# Single substitutions in a minibinder against a Vitreoscilla chagasin family protein

The target is a putative chagasin family peptidase inhibitor I42 from Vitreoscilla.

Target sequence: MKFVNRLAVLTLATVAASQAYAADDAKCPQTMKVGDTFEVSLETNASTGFQWQIHEKTDNVTVVSNRIQSSPSDSNMPLVGVPSQQLWVFKADAAGHAKIQLVYVRSWEADQVAKQWVCQNTITG

Starting binder sequence: GPSPEELMMEFLQFFLAYLEEAGFPTEGITPEQARRLLKLHFEAVEKRETLEEFFKKAREELQ

Predicted starting complex, target first:
Amino acid sequence: MKFVNRLAVLTLATVAASQAYAADDAKCPQTMKVGDTFEVSLETNASTGFQWQIHEKTDNVTVVSNRIQSSPSDSNMPLVGVPSQQLWVFKADAAGHAKIQLVYVRSWEADQVAKQWVCQNTITG
Amino acid sequence: GPSPEELMMEFLQFFLAYLEEAGFPTEGITPEQARRLLKLHFEAVEKRETLEEFFKKAREELQ
């Protein structure tokens, strides 16, 4: 007589929460290891005279490259001075506190900062 | 190295060449006028204006 335990097995597939790494090239990595590189992509427009320059950088980070890439454009109604991307590649050279500060300036009036980008993190061995 | 004034003048030559290539006549534009157009051009970039909208403002600035 009677008691069938109907255990419904609910398999909750818990996806282990690795955060999907956003494809936001302007983001600062929260941590780095010695030997790591990362890219920063920042909007620029050389036709305005502005460019991104290093204002401050800790000695444990090296600039690997800094270059400009064209963006695709819609030619239907052309815009003024189609923006480009300025791509920076940095390398973590040594453990410790890391800081990178970039400023968007014109070279003849570098004290007139239009935009800035600041990245601080910890480099681990 | 070049002074800030020399860097400005070098850039204004590039800027006028850029405008000419984009279809804006640059004959007779003085450095002072080019500086005013550069300021308008920066504003146009920030506002995502079309070349047509900017050229109208640029012509008005030079009158």
């Amino acid at each position: 007589m009677k008691f069938v335990n109907r255990l419904a097995v609910l398999t909750l597939a818990t996806v282990a929460a690795s955060q999907a790494y956003a494809a936001d090239d302007a983001k600062c990595p929260q941590t780095m290891k010695v030997g790591d590189t990362f890219e920063v992509s920042l909007e620029t427009n050389a036709s305005t005279g502005f460019q991104w320059q290093i204002h401050e950088k800790t000695d444990n980070v090296t600039v690997v490259s800094n270059r400009i890439q064209s963006s695709p454009s819609d030619s239907n109604m052309p815009l003024v001075g189609v923006p480009s991307q300025q791509l920076w590649v940095f390398k973590a050279d040594a453990a410790g506190h890391a800081k990178i500060q970039l400023v968007y300036v014109r070279s003849w009036e570098a004290d007139q900062v239009a935009k800035q980008w600041v990245c601080q993190n910890t480099i681990t061995g | 190295g070049p002074s800030p004034e020399e860097l400005m003048m070098e850039f204004l030559q590039f800027f006028l060449a850029y405008l000419e290539e984009a279809g804006f006549p640059t004959e007779g534009i003085t450095p002072e006028q080019a500086r005013r157009l550069l300021k308008l051009h920066f504003e146009a970039v920030e506002k995502r204006e079309t070349l047509e909208e900017f050229f109208k403002k640029a012509r008005e600035e030079l009158q």

All structures and outcomes below are computational predictions, and none has been tested experimentally.

(1) The first variant has threonine in place of Phe11, a residue of the binder's first helix that rests against Ser47, Thr48, Gly49 and Trp108 of the target. Predicted affinity falls sharply, and the starting sequence remains the parent. No reliable binding mode emerges, probably because a small polar side chain cannot cover the surface that the ring does.

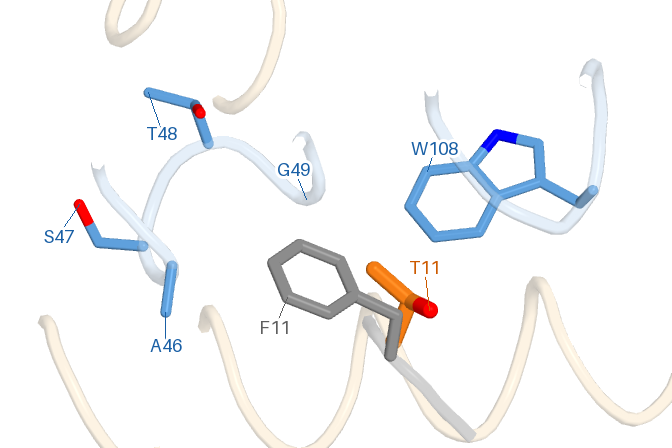
Threonine in place of Phe11, overlaid on the parent's pose near target Ala46, Ser47, Thr48, Gly49 and Trp108, with the old side chain gray, the new one orange and the target blue. Dashes in these pictures mark polar contacts in a single prediction; the text counts only contacts that most of the models share.

(2) One turn earlier, phenylalanine replaces Leu7, which lies against the target's Ser107. The substitution is predicted to weaken binding greatly. The binder can no longer be placed with confidence, which suggests too little room for a rigid ring here.

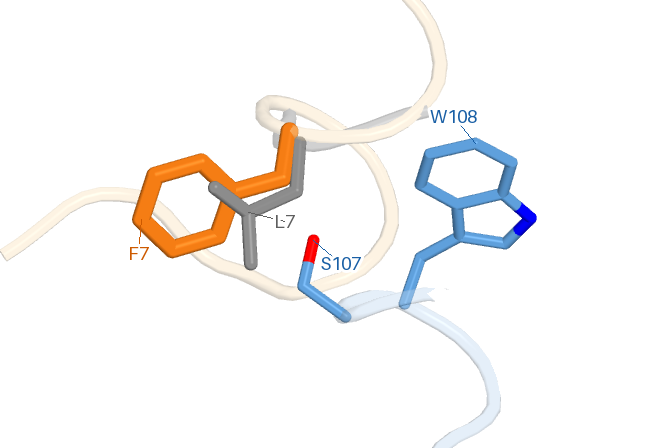
Phenylalanine in place of Leu7, overlaid on the parent's pose beside target Ser107 and Trp108.

(3) In the second helix, Val45 touches target Asn45, Thr48 and Val80, and this variant has isoleucine in its place. Predicted affinity is essentially unchanged, so valine stays. Isoleucine still meets Asn45 and Val80 but not Thr48, and its extra carbon appears to be tolerated without benefit.

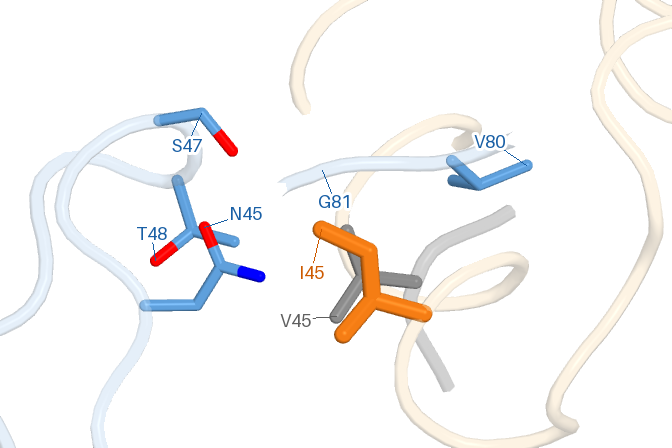
Isoleucine in place of Val45, with target Asn45, Ser47, Thr48, Val80 and Gly81.

(4) Asparagine is introduced in place of Ala22, a first-helix residue with no persistent contact with the target. The substitution is predicted to stabilize the complex, and this variant becomes the parent sequence. Asparagine makes no lasting contact either, so the interface does not explain the gain. An effect on the binder's own conformation is possible.

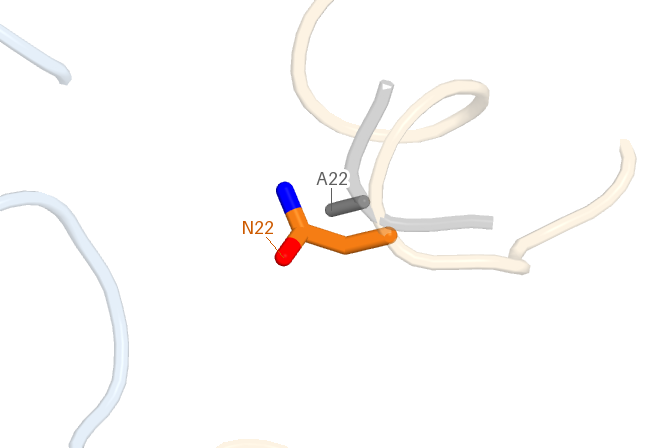
Asparagine in place of Ala22, with no target residue near enough to be drawn.

(5) Leucine takes the place of Phe14, which only grazes target Ala46 and Ser47 from the first helix. The complex is predicted to be strongly destabilized, and no dependable pose is found. Such light contacts hardly account for the loss, so the ring may instead support the binder's fold or position its neighbours.

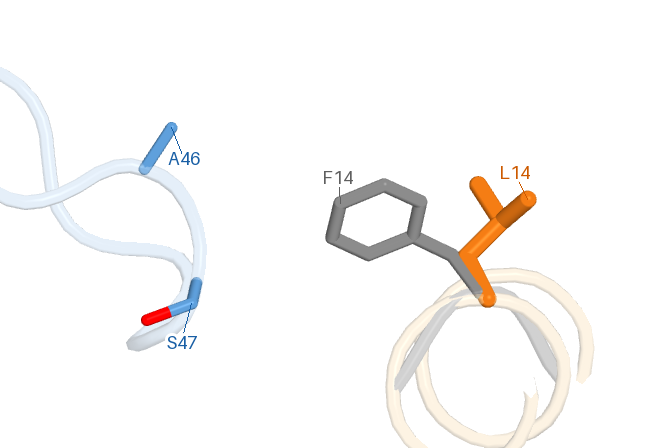
Leucine in place of Phe14, overlaid on the parent's pose near target Ala46 and Ser47.

(6) This variant has asparagine in place of Phe11, the ring lying across target Ser47, Thr48, Gly49 and Trp108. Predicted affinity drops steeply. As with threonine, the binder finds no well-defined position, reinforcing the inference that a small polar group cannot replace this broad nonpolar face.

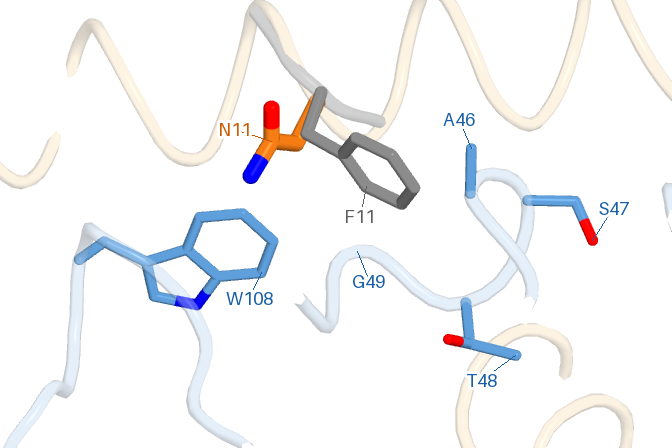
Asparagine in place of Phe11, overlaid on the parent's pose with target Ala46, Ser47, Thr48, Gly49 and Trp108.

(7) Leu38, in the second helix, sits against target Thr48 and Arg106 and is exchanged for tyrosine. The variant is predicted to bind more weakly than the parent. Tyrosine hydrogen-bonds to Arg106 and the Thr48 backbone and contacts Thr48 and Trp108, while the binder's Phe14 settles against Ala46. However, the binder's His41 loses its hydrogen bond to Ser47 and its contact with Thr48, and its Tyr18 no longer packs against Gly81. Accommodating the ring seems to cost more than the new bonds return.

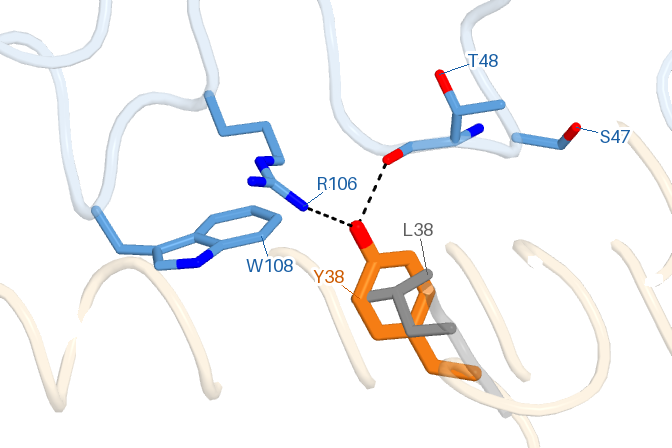
Tyrosine in place of Leu38, with target Ser47, Thr48, Arg106 and Trp108.

(8) The next variant has phenylalanine in place of Leu38, again beside target Thr48 and Arg106. Binding is predicted to weaken markedly. The ring lies against Gly49 and Trp108, and the binder shifts: its Phe14, Tyr18 and Glu21 meet target Gln51, Ala46 and Ser70, respectively, while its Pro4 leaves Trp108 and its Phe11 leaves Ser47 and Thr48. Both aromatic residues appear too bulky here, with tyrosine's hydrogen bonds perhaps limiting the damage.

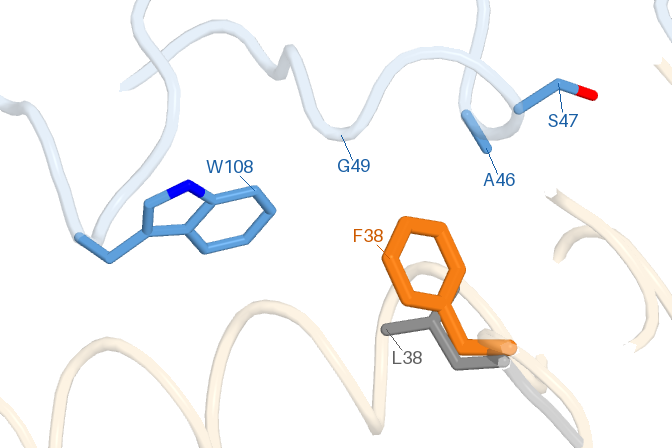
Phenylalanine in place of Leu38, with the parent overlaid on the new pose near target Ala46, Ser47, Gly49 and Trp108.

(9) Arginine is substituted for Phe15, a first-helix residue that brushes the target's Ser47. A large fall in predicted affinity follows. Arginine contacts Ser47 and hydrogen-bonds to the Val80 backbone, and the binder's Phe42 gains contact with Arg106. Meanwhile the binder's Tyr18 loses its packing against Ser47 and Gly81 and its hydrogen bond to the Gly81 backbone. The long, charged side chain probably disturbs a more valuable neighbour.

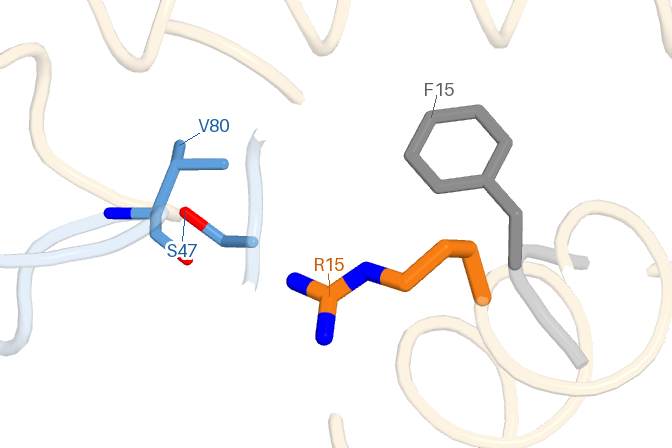
Arginine in place of Phe15, with target Ser47 and Val80.

(10) In the third helix, methionine replaces Phe54, which leans on the target's Val80. The predicted stability of the complex is about the same, and the parent is retained. Methionine keeps the Val80 contact, although the binder's Phe11 loses touch with Ser47. This position seems to need nonpolar bulk more than an aromatic ring.

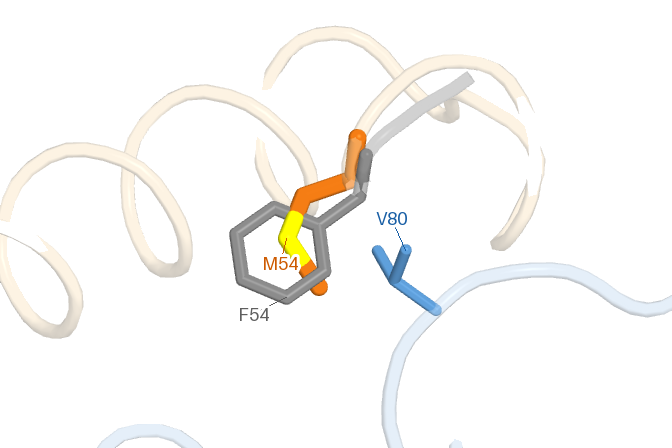
Methionine in place of Phe54, beside target Val80.

(11) Tyrosine in place of Phe11 adds a hydroxyl to the ring that contacts target Ser47, Thr48, Gly49 and Trp108. This is predicted to destabilize the complex severely. Tyrosine stays against Gly49 and Trp108 and hydrogen-bonds to the backbone of Ala46 and Gly49, but no longer packs against Ser47 or Thr48. The binder's His41 gains a bond to the Ser47 backbone and its Phe42 reaches Ser47 and Gly49, while its Tyr18 loses hold of Ser47 and Gly81. Satisfying the hydroxyl apparently rearranges the interface. Taken with threonine and asparagine, this suggests a site suited to a wholly nonpolar ring.

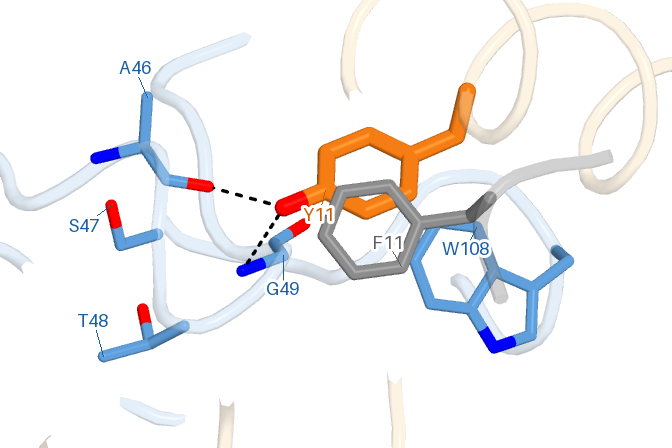
Tyrosine in place of Phe11, with target Ala46, Ser47, Thr48, Gly49 and Trp108.

(12) Thr50, in the loop between the binder's second and third helices, touches target Met77 and is changed to isoleucine. Predicted binding is much weaker. Isoleucine also touches Met77, so the contacts offer no explanation. One possibility is that threonine's hydroxyl caps the start of the third helix, which isoleucine cannot do.

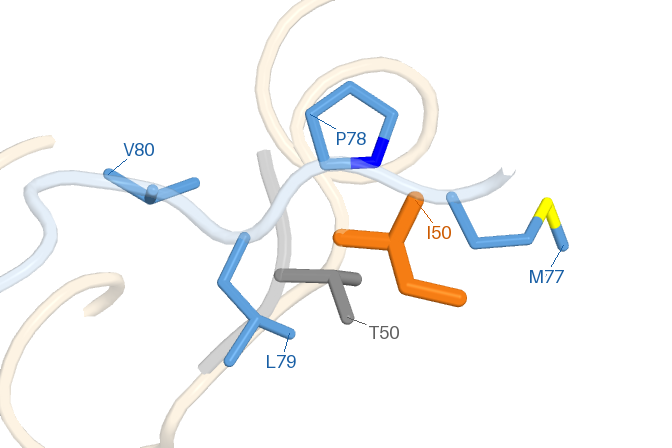
Isoleucine in place of Thr50, with target Met77, Pro78, Leu79 and Val80.

(13) This variant has serine in place of Thr50, the loop residue next to target Met77. Predicted affinity holds roughly steady, and threonine is kept. Serine gives up Met77 and only skims Pro78 and Val80, and the backbone hydrogen bond between binder Glu49 and target Val80 disappears. The contrast with isoleucine suggests that the hydroxyl matters more than the Met77 contact.

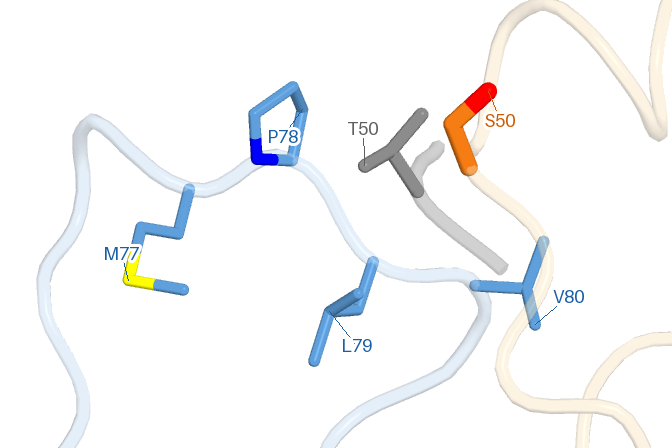
Serine in place of Thr50, with target Met77, Pro78, Leu79 and Val80.

(14) In the same loop, lysine replaces Arg48, which forms a salt bridge with the target's Glu43. The substitution is predicted to weaken binding. Lysine makes no such bridge and only glances off Leu79, while the binder's Tyr18 loses its packing against Gly81. Positive charge alone seems insufficient, and arginine's longer reach and broad guanidinium group probably matter.

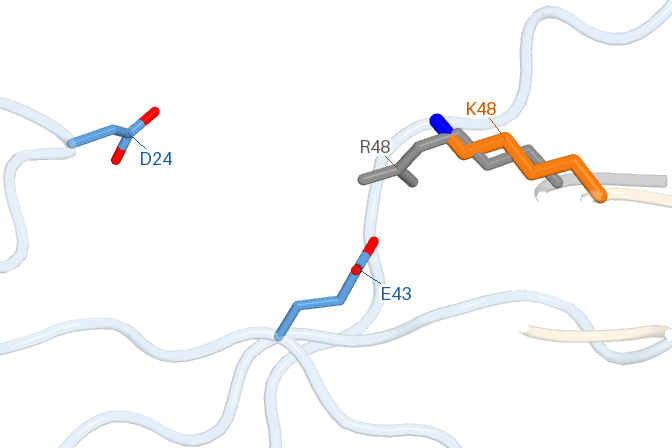
Lysine in place of Arg48, with target Asp24 and Glu43.

(15) Arginine in place of Glu46 reverses the charge of a second-helix residue that forms a salt bridge with target Lys115. Predicted affinity falls far below the parent's. No credible pose remains, most likely because an attraction to the lysine has become a repulsion.

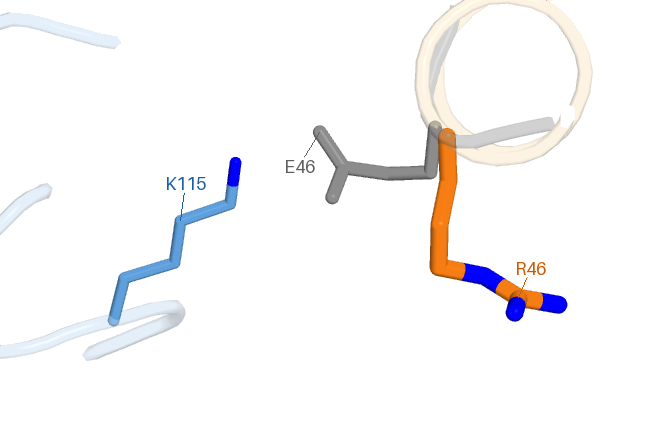
Arginine in place of Glu46, overlaid on the parent's pose beside target Lys115.

(16) Aspartate is substituted for Phe42, a second-helix residue resting on target Thr48 and Phe50. The change is predicted to strengthen binding and is carried forward. Aspartate gives up the ring's contacts and forms a salt bridge with Arg106. Pairing with this nearby positive charge appears to be worth more than the lost packing.

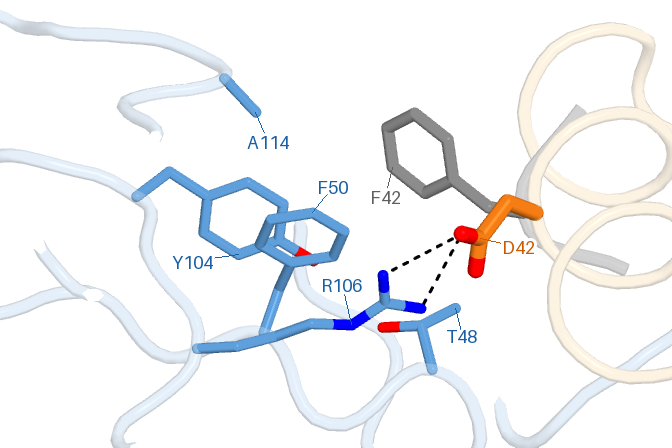
Aspartate in place of Phe42, with target Thr48, Phe50, Tyr104, Arg106 and Ala114.

The best design overall carries asparagine in place of Ala22 and aspartate in place of Phe42. Its interface is modelled with confidence, and it is predicted to bind far more strongly than the starting sequence.

Final binder sequence: GPSPEELMMEFLQFFLAYLEENGFPTEGITPEQARRLLKLHDEAVEKRETLEEFFKKAREELQ

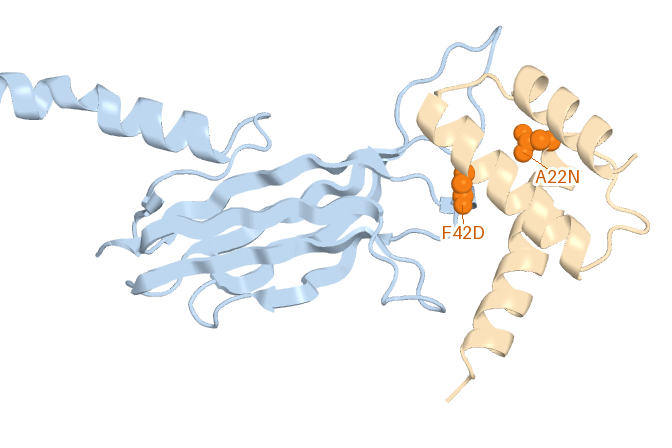
The final complex, with the target pale blue, the binder pale orange and the substituted side chains as orange spheres.

Against this target, the predictions favor a binder that covers Ser47 to Gly49 and Trp108 with closely fitting nonpolar side chains: phenylalanine at binder position 11 and leucine at 7 and 38, with Pro4 and Met8 also resting on Trp108. Phenylalanine is preferred at 14 and 15, despite their light contacts. The target's Val80 is surrounded by binder His41, Ala44, Val45, Leu51 and Phe54, with isoleucine tolerated at 45 and methionine at 54. Binder Tyr18, Glu49 and Leu51 hydrogen-bond to the backbone of the same target loop.

The favored charges are aspartate at binder position 42, glutamate at 46 and arginine at 48, facing target Arg106, Lys115 and Glu43, respectively. Position 50 suits a small hydroxyl-bearing residue, and asparagine is favored at 22, away from the interface. The predictions argue against polar groups at 11, aromatic rings at 7 or 38, a positive charge at 46, and new hydrogen bonds gained at the expense of the contacts made by the binder's Tyr18 and His41.